# Substitutions in a minibinder against an adhesin head GIN domain

The target was a putative auto-transporter adhesin head GIN domain-containing protein, possibly just one domain of it.

Target sequence: MARKEYDFSGFTEVEARNALKVEIRRADTYSIAVEADEEVLNDIKLTVAAGRLTARLEARWGHLGLLFKGSPTPKVLIAMPSLQAVEFAAASRGEITGFAGGGLFKVELAGASKLSGDVACGTLEIMAGAASHVELTGKADSAAVELSGASNANLEKMSLGDAKVKLGGASTATLNLTGKLDADVTGASSLRWLGTPEMGNIKITGASSFSRK

Starting binder sequence: MKLKILSVKKIPEEEALKEVPYGFVFQYIFELDNGQKVWVGRKIDEPLTPDNFGLAFEDENGKLKSEEDPEDYSEEEIKEIKKLIKEWIKEN

Structures and outcomes alike were computed rather than measured, with each effect judged by comparing predicted interfaces.

## 1. F53W

Under the F53W variant, predicted interaction with the target was essentially unaffected. The binder's Phe53, on strand 4, only grazed target Trp61, and tryptophan did the same. The larger ring apparently found no extra surface to cover, and the starting design remained the parent.

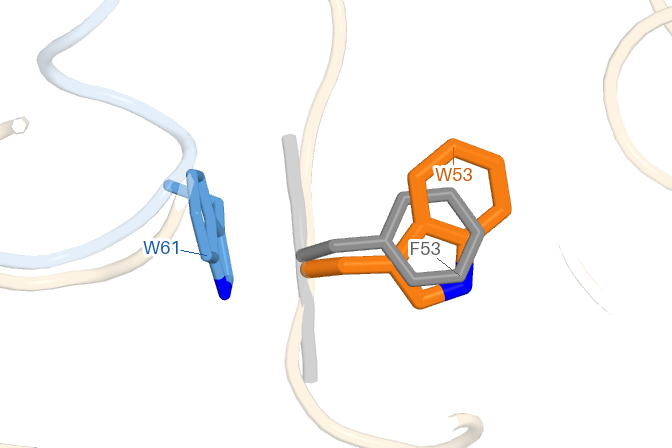
F53W beside target Trp61, with the old side chain in gray, the new one in orange and the target in blue. Only one of the repeated predictions is pictured each time, with dashes for its possible hydrogen bonds; the text counts only contacts that most of the models share.

## 2. G41L

G41L appeared beneficial to predicted binding. Gly41, on the binder's strand 3, had no side chain and made only glancing contact with target Trp61, whereas leucine settled against that residue. It probably filled a gap beside the large indole ring and buried nonpolar surface on both partners. This candidate became the parent.

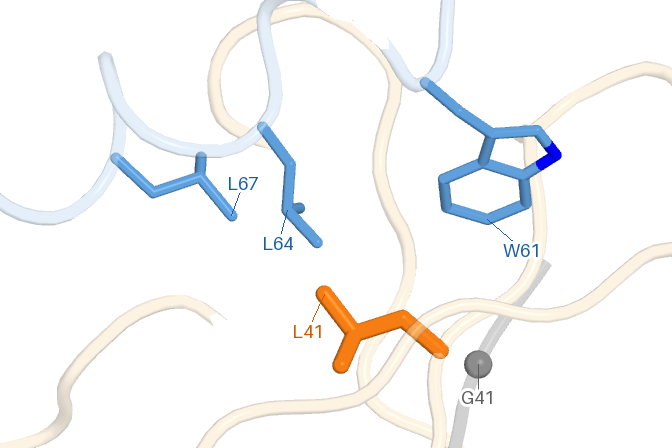
G41L with target Trp61, Leu64 and Leu67.

## 3. F53L and E68Q

In the presence of F53L and E68Q, modelled binding appeared unaffected. Binder Leu53 stayed as marginal to target Trp61 as the phenylalanine had been. In a binder loop, Gln68 turned the glutamate's faint contact into a hydrogen bond to the Trp61 backbone, while binder Phe24 lost contact with target Leu67. An exposed hydrogen bond competes with water, which may explain the lack of gain. Neither substitution was kept.

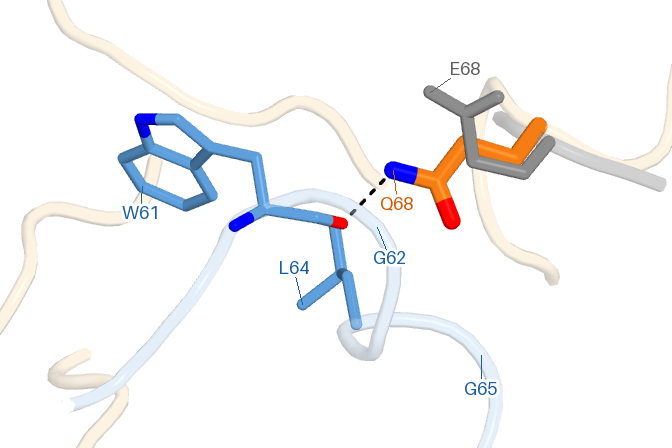
E68Q with target Trp61, Gly62, Leu64 and Gly65.

## 4. L55A

With L55A, predicted binding held steady. Leucine and alanine at this position on the binder's strand 4 both just brushed target Leu64, so the atoms removed were probably doing little at the interface. The parent was unchanged.

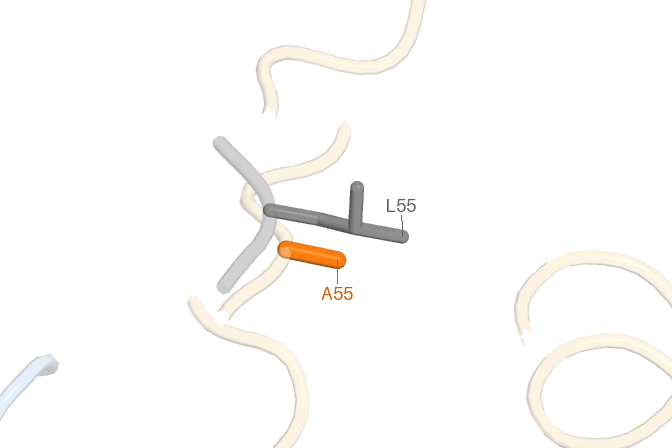
L55A, with no target residue close enough to be drawn.

## 5. Y22L and F24L

Under the Y22L and F24L variant, interaction with the target was predicted to be favoured. The binder's loop residue Tyr22 had rested against target Val40, Leu66, Ser71 and Pro74 and hydrogen-bonded to the backbone of Pro72. Leucine gave up that bond and Ser71, kept the rest and added target His63. On binder strand 2, Leu24 retained the phenylalanine's contacts with target Trp61, His63 and Leu64, but not Ala59, Arg60 or Leu67.

Nearby, binder Leu41 gained target Leu64, and binder Lys43 lost its hydrogen bond to the backbone of target Ala59. The leucines may have fitted this largely nonpolar surface well enough to outweigh the lost bonds, although their separate contributions were unknown. Both were carried forward.

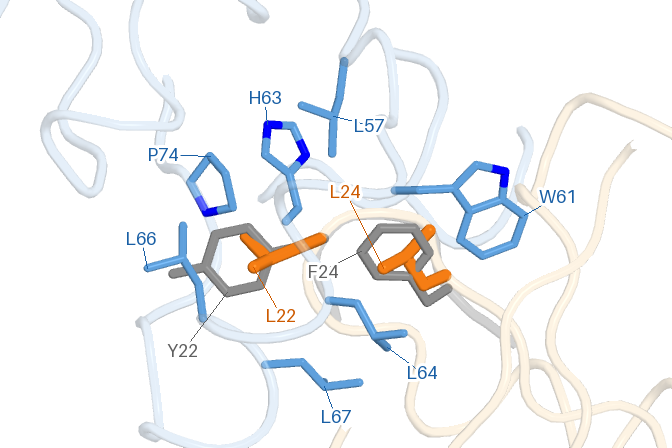
Y22L and F24L with target Leu57, Trp61, His63, Leu64, Leu66, Leu67 and Pro74.

## 6. Q27E and F53L

Q27E with F53L appeared inconsequential for predicted binding. Neither glutamine nor glutamate at position 27, on binder strand 2, made lasting contact with the target, so the new charge had no evident partner there. Binder position 53 again only skimmed target Trp61 with either side chain. The parent stayed as it was.

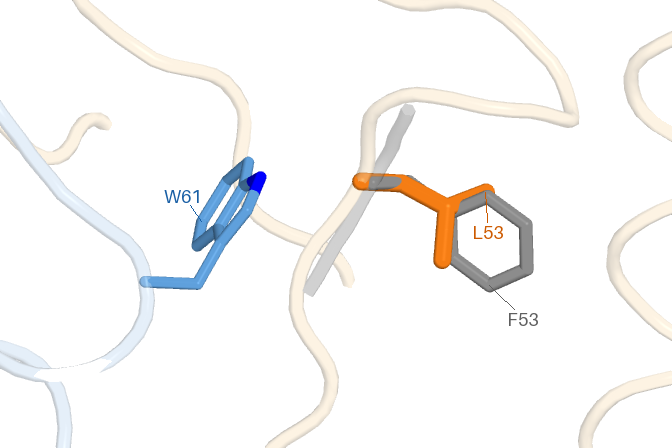
F53L beside target Trp61.

## 7. P21L and D45P

In the presence of P21L and D45P, modelled binding appeared greatly diminished. Both sat in binder loops. Leu21 kept the proline's contact with target Leu67, and binder Leu17 gained target Gly111. Binder Asp45, however, had leaned on target Asn18, hydrogen-bonded to it and formed a salt bridge with target Arg56, while Pro45 hardly reached Asn18.

Proline's side chain has neither charge nor hydrogen-bonding groups, so losing that polar anchor was a plausible cause. Removing one proline and adding another could also have disturbed either loop. The pair was discarded.

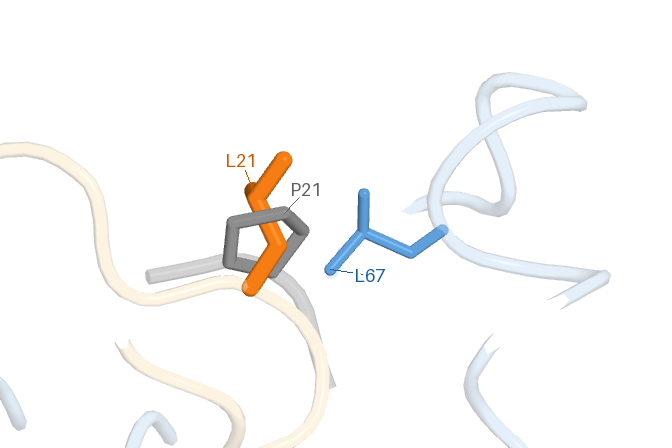
P21L beside target Leu67.

## 8. T49S

With T49S, computed binding stayed level. This binder loop position had no consistent target contact before or after, and serine preserved the hydroxyl while shedding only a methyl group. The substitution was not kept.

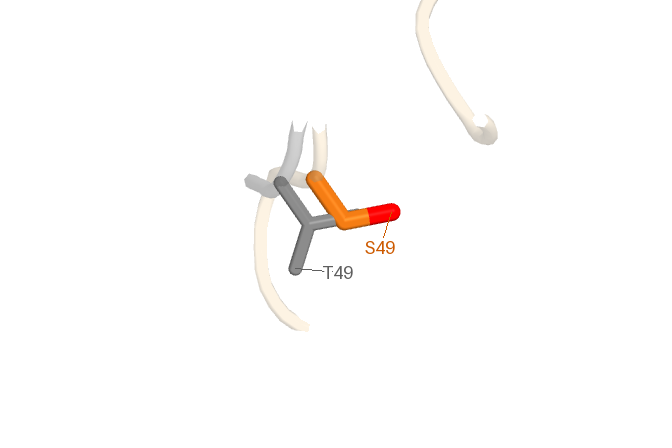
T49S, with no target residue near enough to show.

## 9. K18M and A56G

Under the K18M and A56G variant, predicted interaction with the target was favoured. On binder helix 1, Lys18 had no stable target contact, while methionine lightly touched target Arg93. On binder strand 4, Ala56 had sat against target Phe68, which glycine scarcely reached. Elsewhere, binder Leu24 gained target Leu67 and binder Ile44 gained target Ala91, while binder Glu14 lost target Ala131.

Removing a positive charge near an arginine may have helped, or losing a methyl group may have let the surfaces settle differently. The two effects could not be separated, and both substitutions entered the parent.

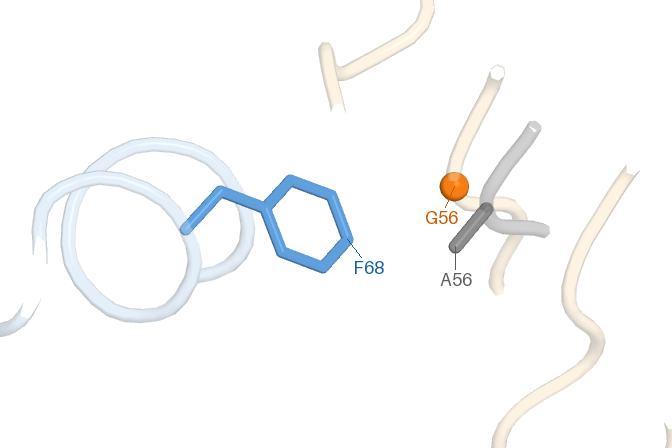
A56G beside target Phe68.

## 10. I44Y and L64F

With I44Y and L64F, predicted binding weakened sharply. The binder's loop residue Ile44 had nestled against target Asn18, Ala90 and Ala91, and tyrosine kept only Ala90. On binder strand 5, Phe64 met target Phe68 as leucine had.

Binder Ser66 and Glu67 picked up the target's Leu64, but binder Leu17, Val20 and Leu24 lost target Ala112, Ala19 and His63, respectively. Such scattered changes suggested that one or both rings had shifted how the binder sat. Neither was kept.

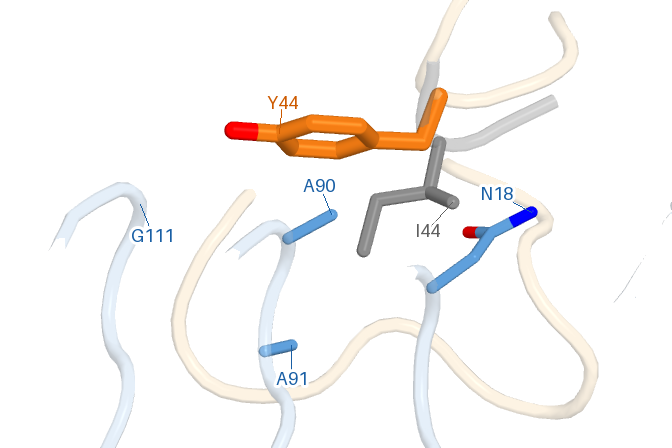
I44Y with target Asn18, Ala90, Ala91 and Gly111.

## 11. K43Y and G54W

K43Y with G54W appeared severely detrimental to predicted binding. On binder strand 3, Lys43 had lain along target Ala59, Arg60 and Trp61, while Gly54 on binder strand 4 had just touched target Trp61 and Leu64. The candidate could not be placed reliably on the target, so its new contacts were unknown. Crowding around Trp61 was a possible but unconfirmed explanation. The parent was retained.

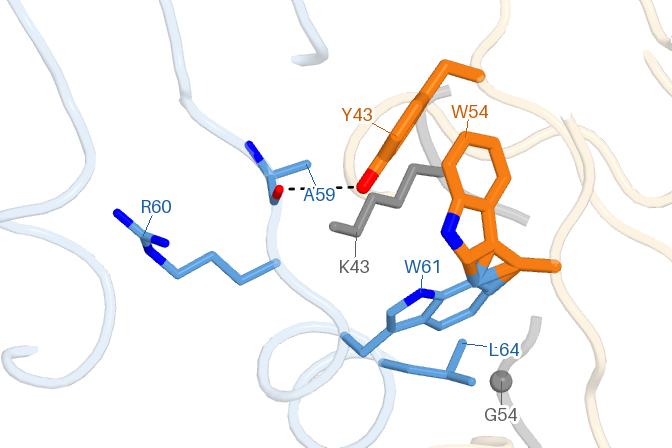
K43Y and G54W with target Ala59, Arg60, Trp61 and Leu64.

## 12. P21Y

In the presence of P21Y, modelled binding appeared diminished. Binder Pro21 had contacted target Leu67 and Thr73, whereas tyrosine kept only Leu67. Binder Asp45 also lost its close packing with target Asn18. Proline restricts the backbone, so it may have held this loop in a shape that suited the target. The substitution was dropped.

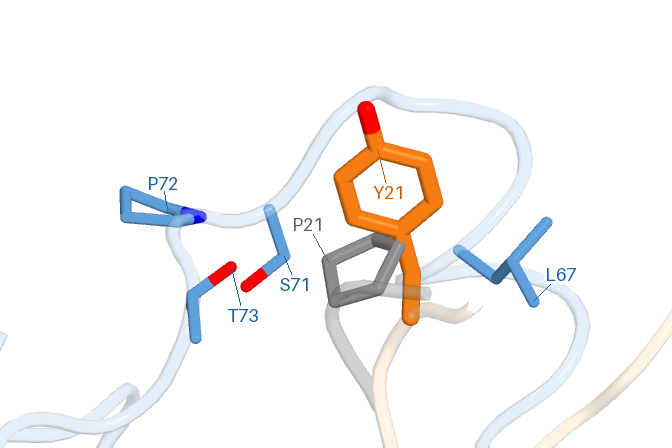
P21Y with target Leu67, Ser71, Pro72 and Thr73.

## 13. I44F and L64F

With I44F and L64F, the predicted interaction was strongly disfavoured. Binder Phe44 kept target Ala90 and Ala91 but exchanged Asn18 for Gly111, and binder Phe64 still met target Phe68. Binder Asp45 lost both its hydrogen bond and its packing with target Asn18, gaining a salt bridge to target Arg17. Binder Leu22 lost target Leu67, and binder Ser66 and Glu67 again reached target Leu64.

The tyrosine hydroxyl was therefore unlikely to be the whole problem in candidate 10. Added bulk was a likelier cause, but both candidates carried L64F, so position 44 could not be singled out. The parent stood.

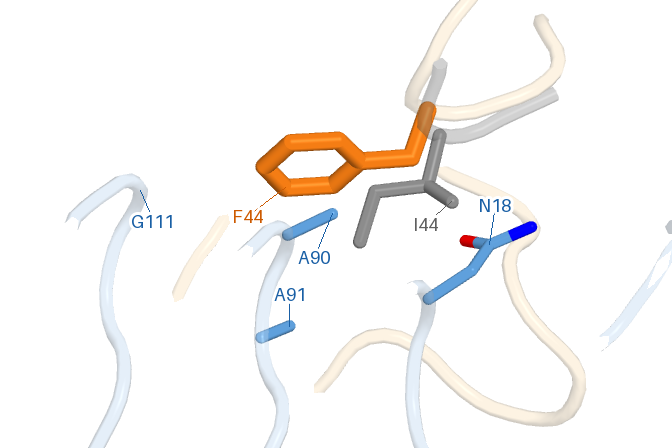
I44F with target Asn18, Ala90, Ala91 and Gly111.

## 14. P21S and L41I

P21S with L41I appeared detrimental to computed binding. Binder Ser21 only grazed target Leu67 and Ser71, where proline had rested on Leu67 and Thr73. Binder Ile41 kept target Trp61 and Leu64 and added Phe68. Binder Ile44 lost target Ala91, while binder Glu14 regained target Ala131. A cost from losing proline would agree with candidate 12, though isoleucine's different branching might also have mattered. Neither substitution was kept.

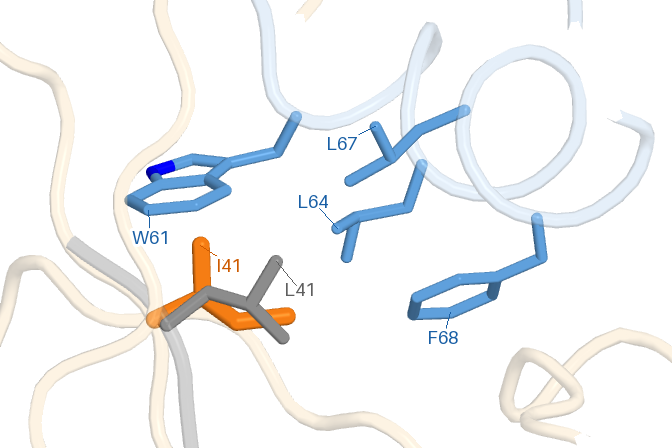
L41I with target Trp61, Leu64, Leu67 and Phe68.

## 15. P21A and L24P

In the presence of P21A and L24P, predicted binding appeared reduced. Binder Ala21 traded the proline's packing for a backbone hydrogen bond to target Thr73. Binder Pro24 kept target His63, Leu64 and Leu67 but lost Trp61. Binder Leu22 and Ile44 lost target Val40 and Ala91, respectively, while binder Glu14 and Leu17 gained target Ala131 and Gly111.

Proline lacks a backbone NH and usually suits strands poorly, so a distorted strand 2, a looser loop or both could have been responsible. The pair was dropped.

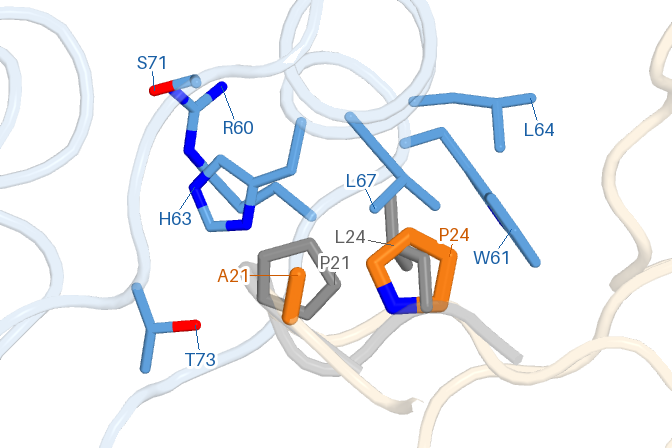
L24P and P21A with target Arg60, Trp61, His63, Leu64, Leu67, Ser71 and Thr73.

## 16. K43Q and K65W

With K43Q and K65W, modelled binding weakened. Binder Gln43 kept target Ala59 and Trp61 and added a hydrogen bond to the Ala59 backbone, but lost the lysine's contact with Arg60. On binder strand 5, Trp65 was as peripheral to target Phe68 as lysine had been. The long aliphatic stem of Lys43 may have been worth more than the new bond, though neither substitution was tested alone. The parent was kept.

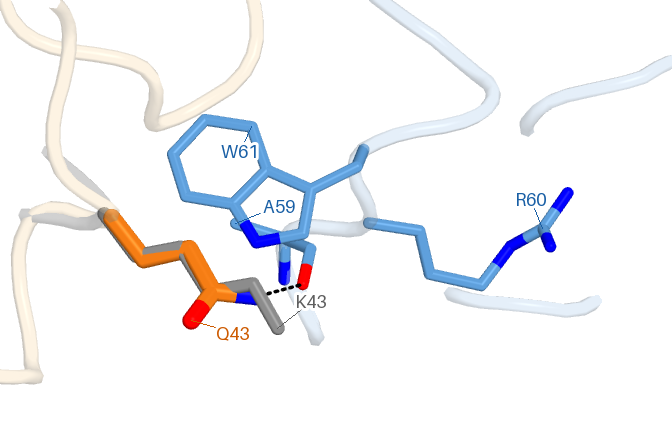
K43Q with target Ala59, Arg60 and Trp61.

## 17. L55M

Under the L55M variant, predicted interaction with the target was about unchanged. Like leucine, binder Met55 only brushed target Leu64 and Phe68. A salt bridge appeared between binder Glu19 and target Arg93 without evident benefit, and the substitution was not carried forward.

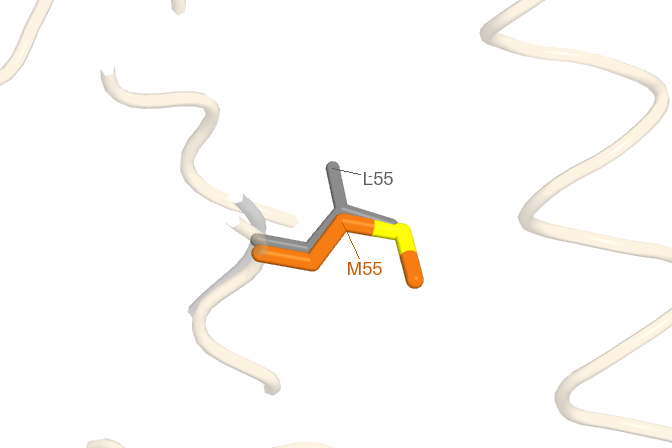
L55M, with no target residue within drawing range.

## 18. L64V

L64V appeared detrimental to predicted binding. The binder's Leu64 and its valine replacement both lay against target Phe68, and binder Glu14 gained target Ala131, so the contacts alone did not explain the loss. The shorter side chain may have covered the ring less snugly. The parent was retained.

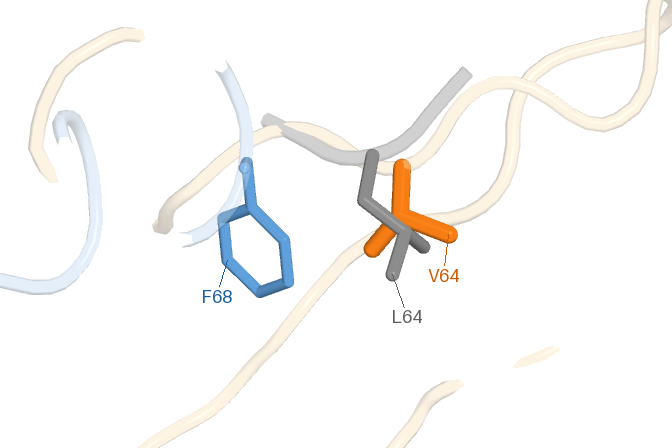
L64V beside target Phe68.

## The resulting design

The best design was candidate 9, which carried K18M, Y22L, F24L, G41L and A56G. Its predicted binding was far better than that of the starting design, and its interface was modelled with confidence.

Final binder sequence: MKLKILSVKKIPEEEALMEVPLGLVFQYIFELDNGQKVWVLRKIDEPLTPDNFGLGFEDENGKLKSEEDPEDYSEEEIKEIKKLIKEWIKEN

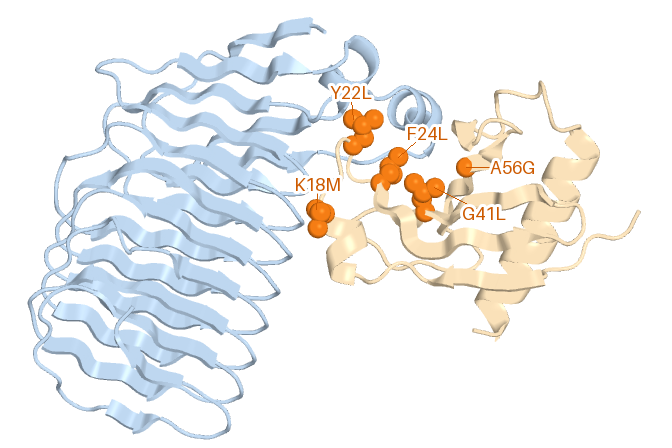
The whole final complex, with the target in pale blue, the binder in pale orange and the side chains that differ from the start as orange spheres.

## What this target wants from a binder

The predictions favoured medium-sized aliphatic side chains against the target's helical patch of Trp61, His63, Leu64, Leu66, Leu67 and Phe68. Leucine at binder position 41 was the one gain isolated to a single substitution, while leucines at 22 and 24 helped as a pair. Binder Phe26 and Leu64 covered target Phe68, with leucine preferred to valine at 64. Binder Pro21 met target Leu67 and Thr73, and every candidate that replaced it fared worse, although only P21Y did so alone.

Around that patch, the favoured design kept binder Lys43 along target Ala59, Arg60 and Trp61, with binder Asn52 hydrogen-bonded to Trp61. Binder Leu17, Val20 and Ile44 supplied nonpolar cover for target Ala19, Ala90, Ala91 and Ala112, and binder Asp45 gave target Asn18 a hydrogen-bonding partner. Binder Met18 and Gly56 were favoured together despite little direct contact.

The predictions argued against paired aromatics at binder positions 44 and 64 or 43 and 54, and against the combinations that put proline at 24 or 45 or replaced Lys43. The substitutions tried at binder positions 27, 49, 53, 55 and 68 made little difference. Overall, modelled binding seemed to depend more on well-fitted nonpolar surfaces than on extra hydrogen bonds or salt bridges.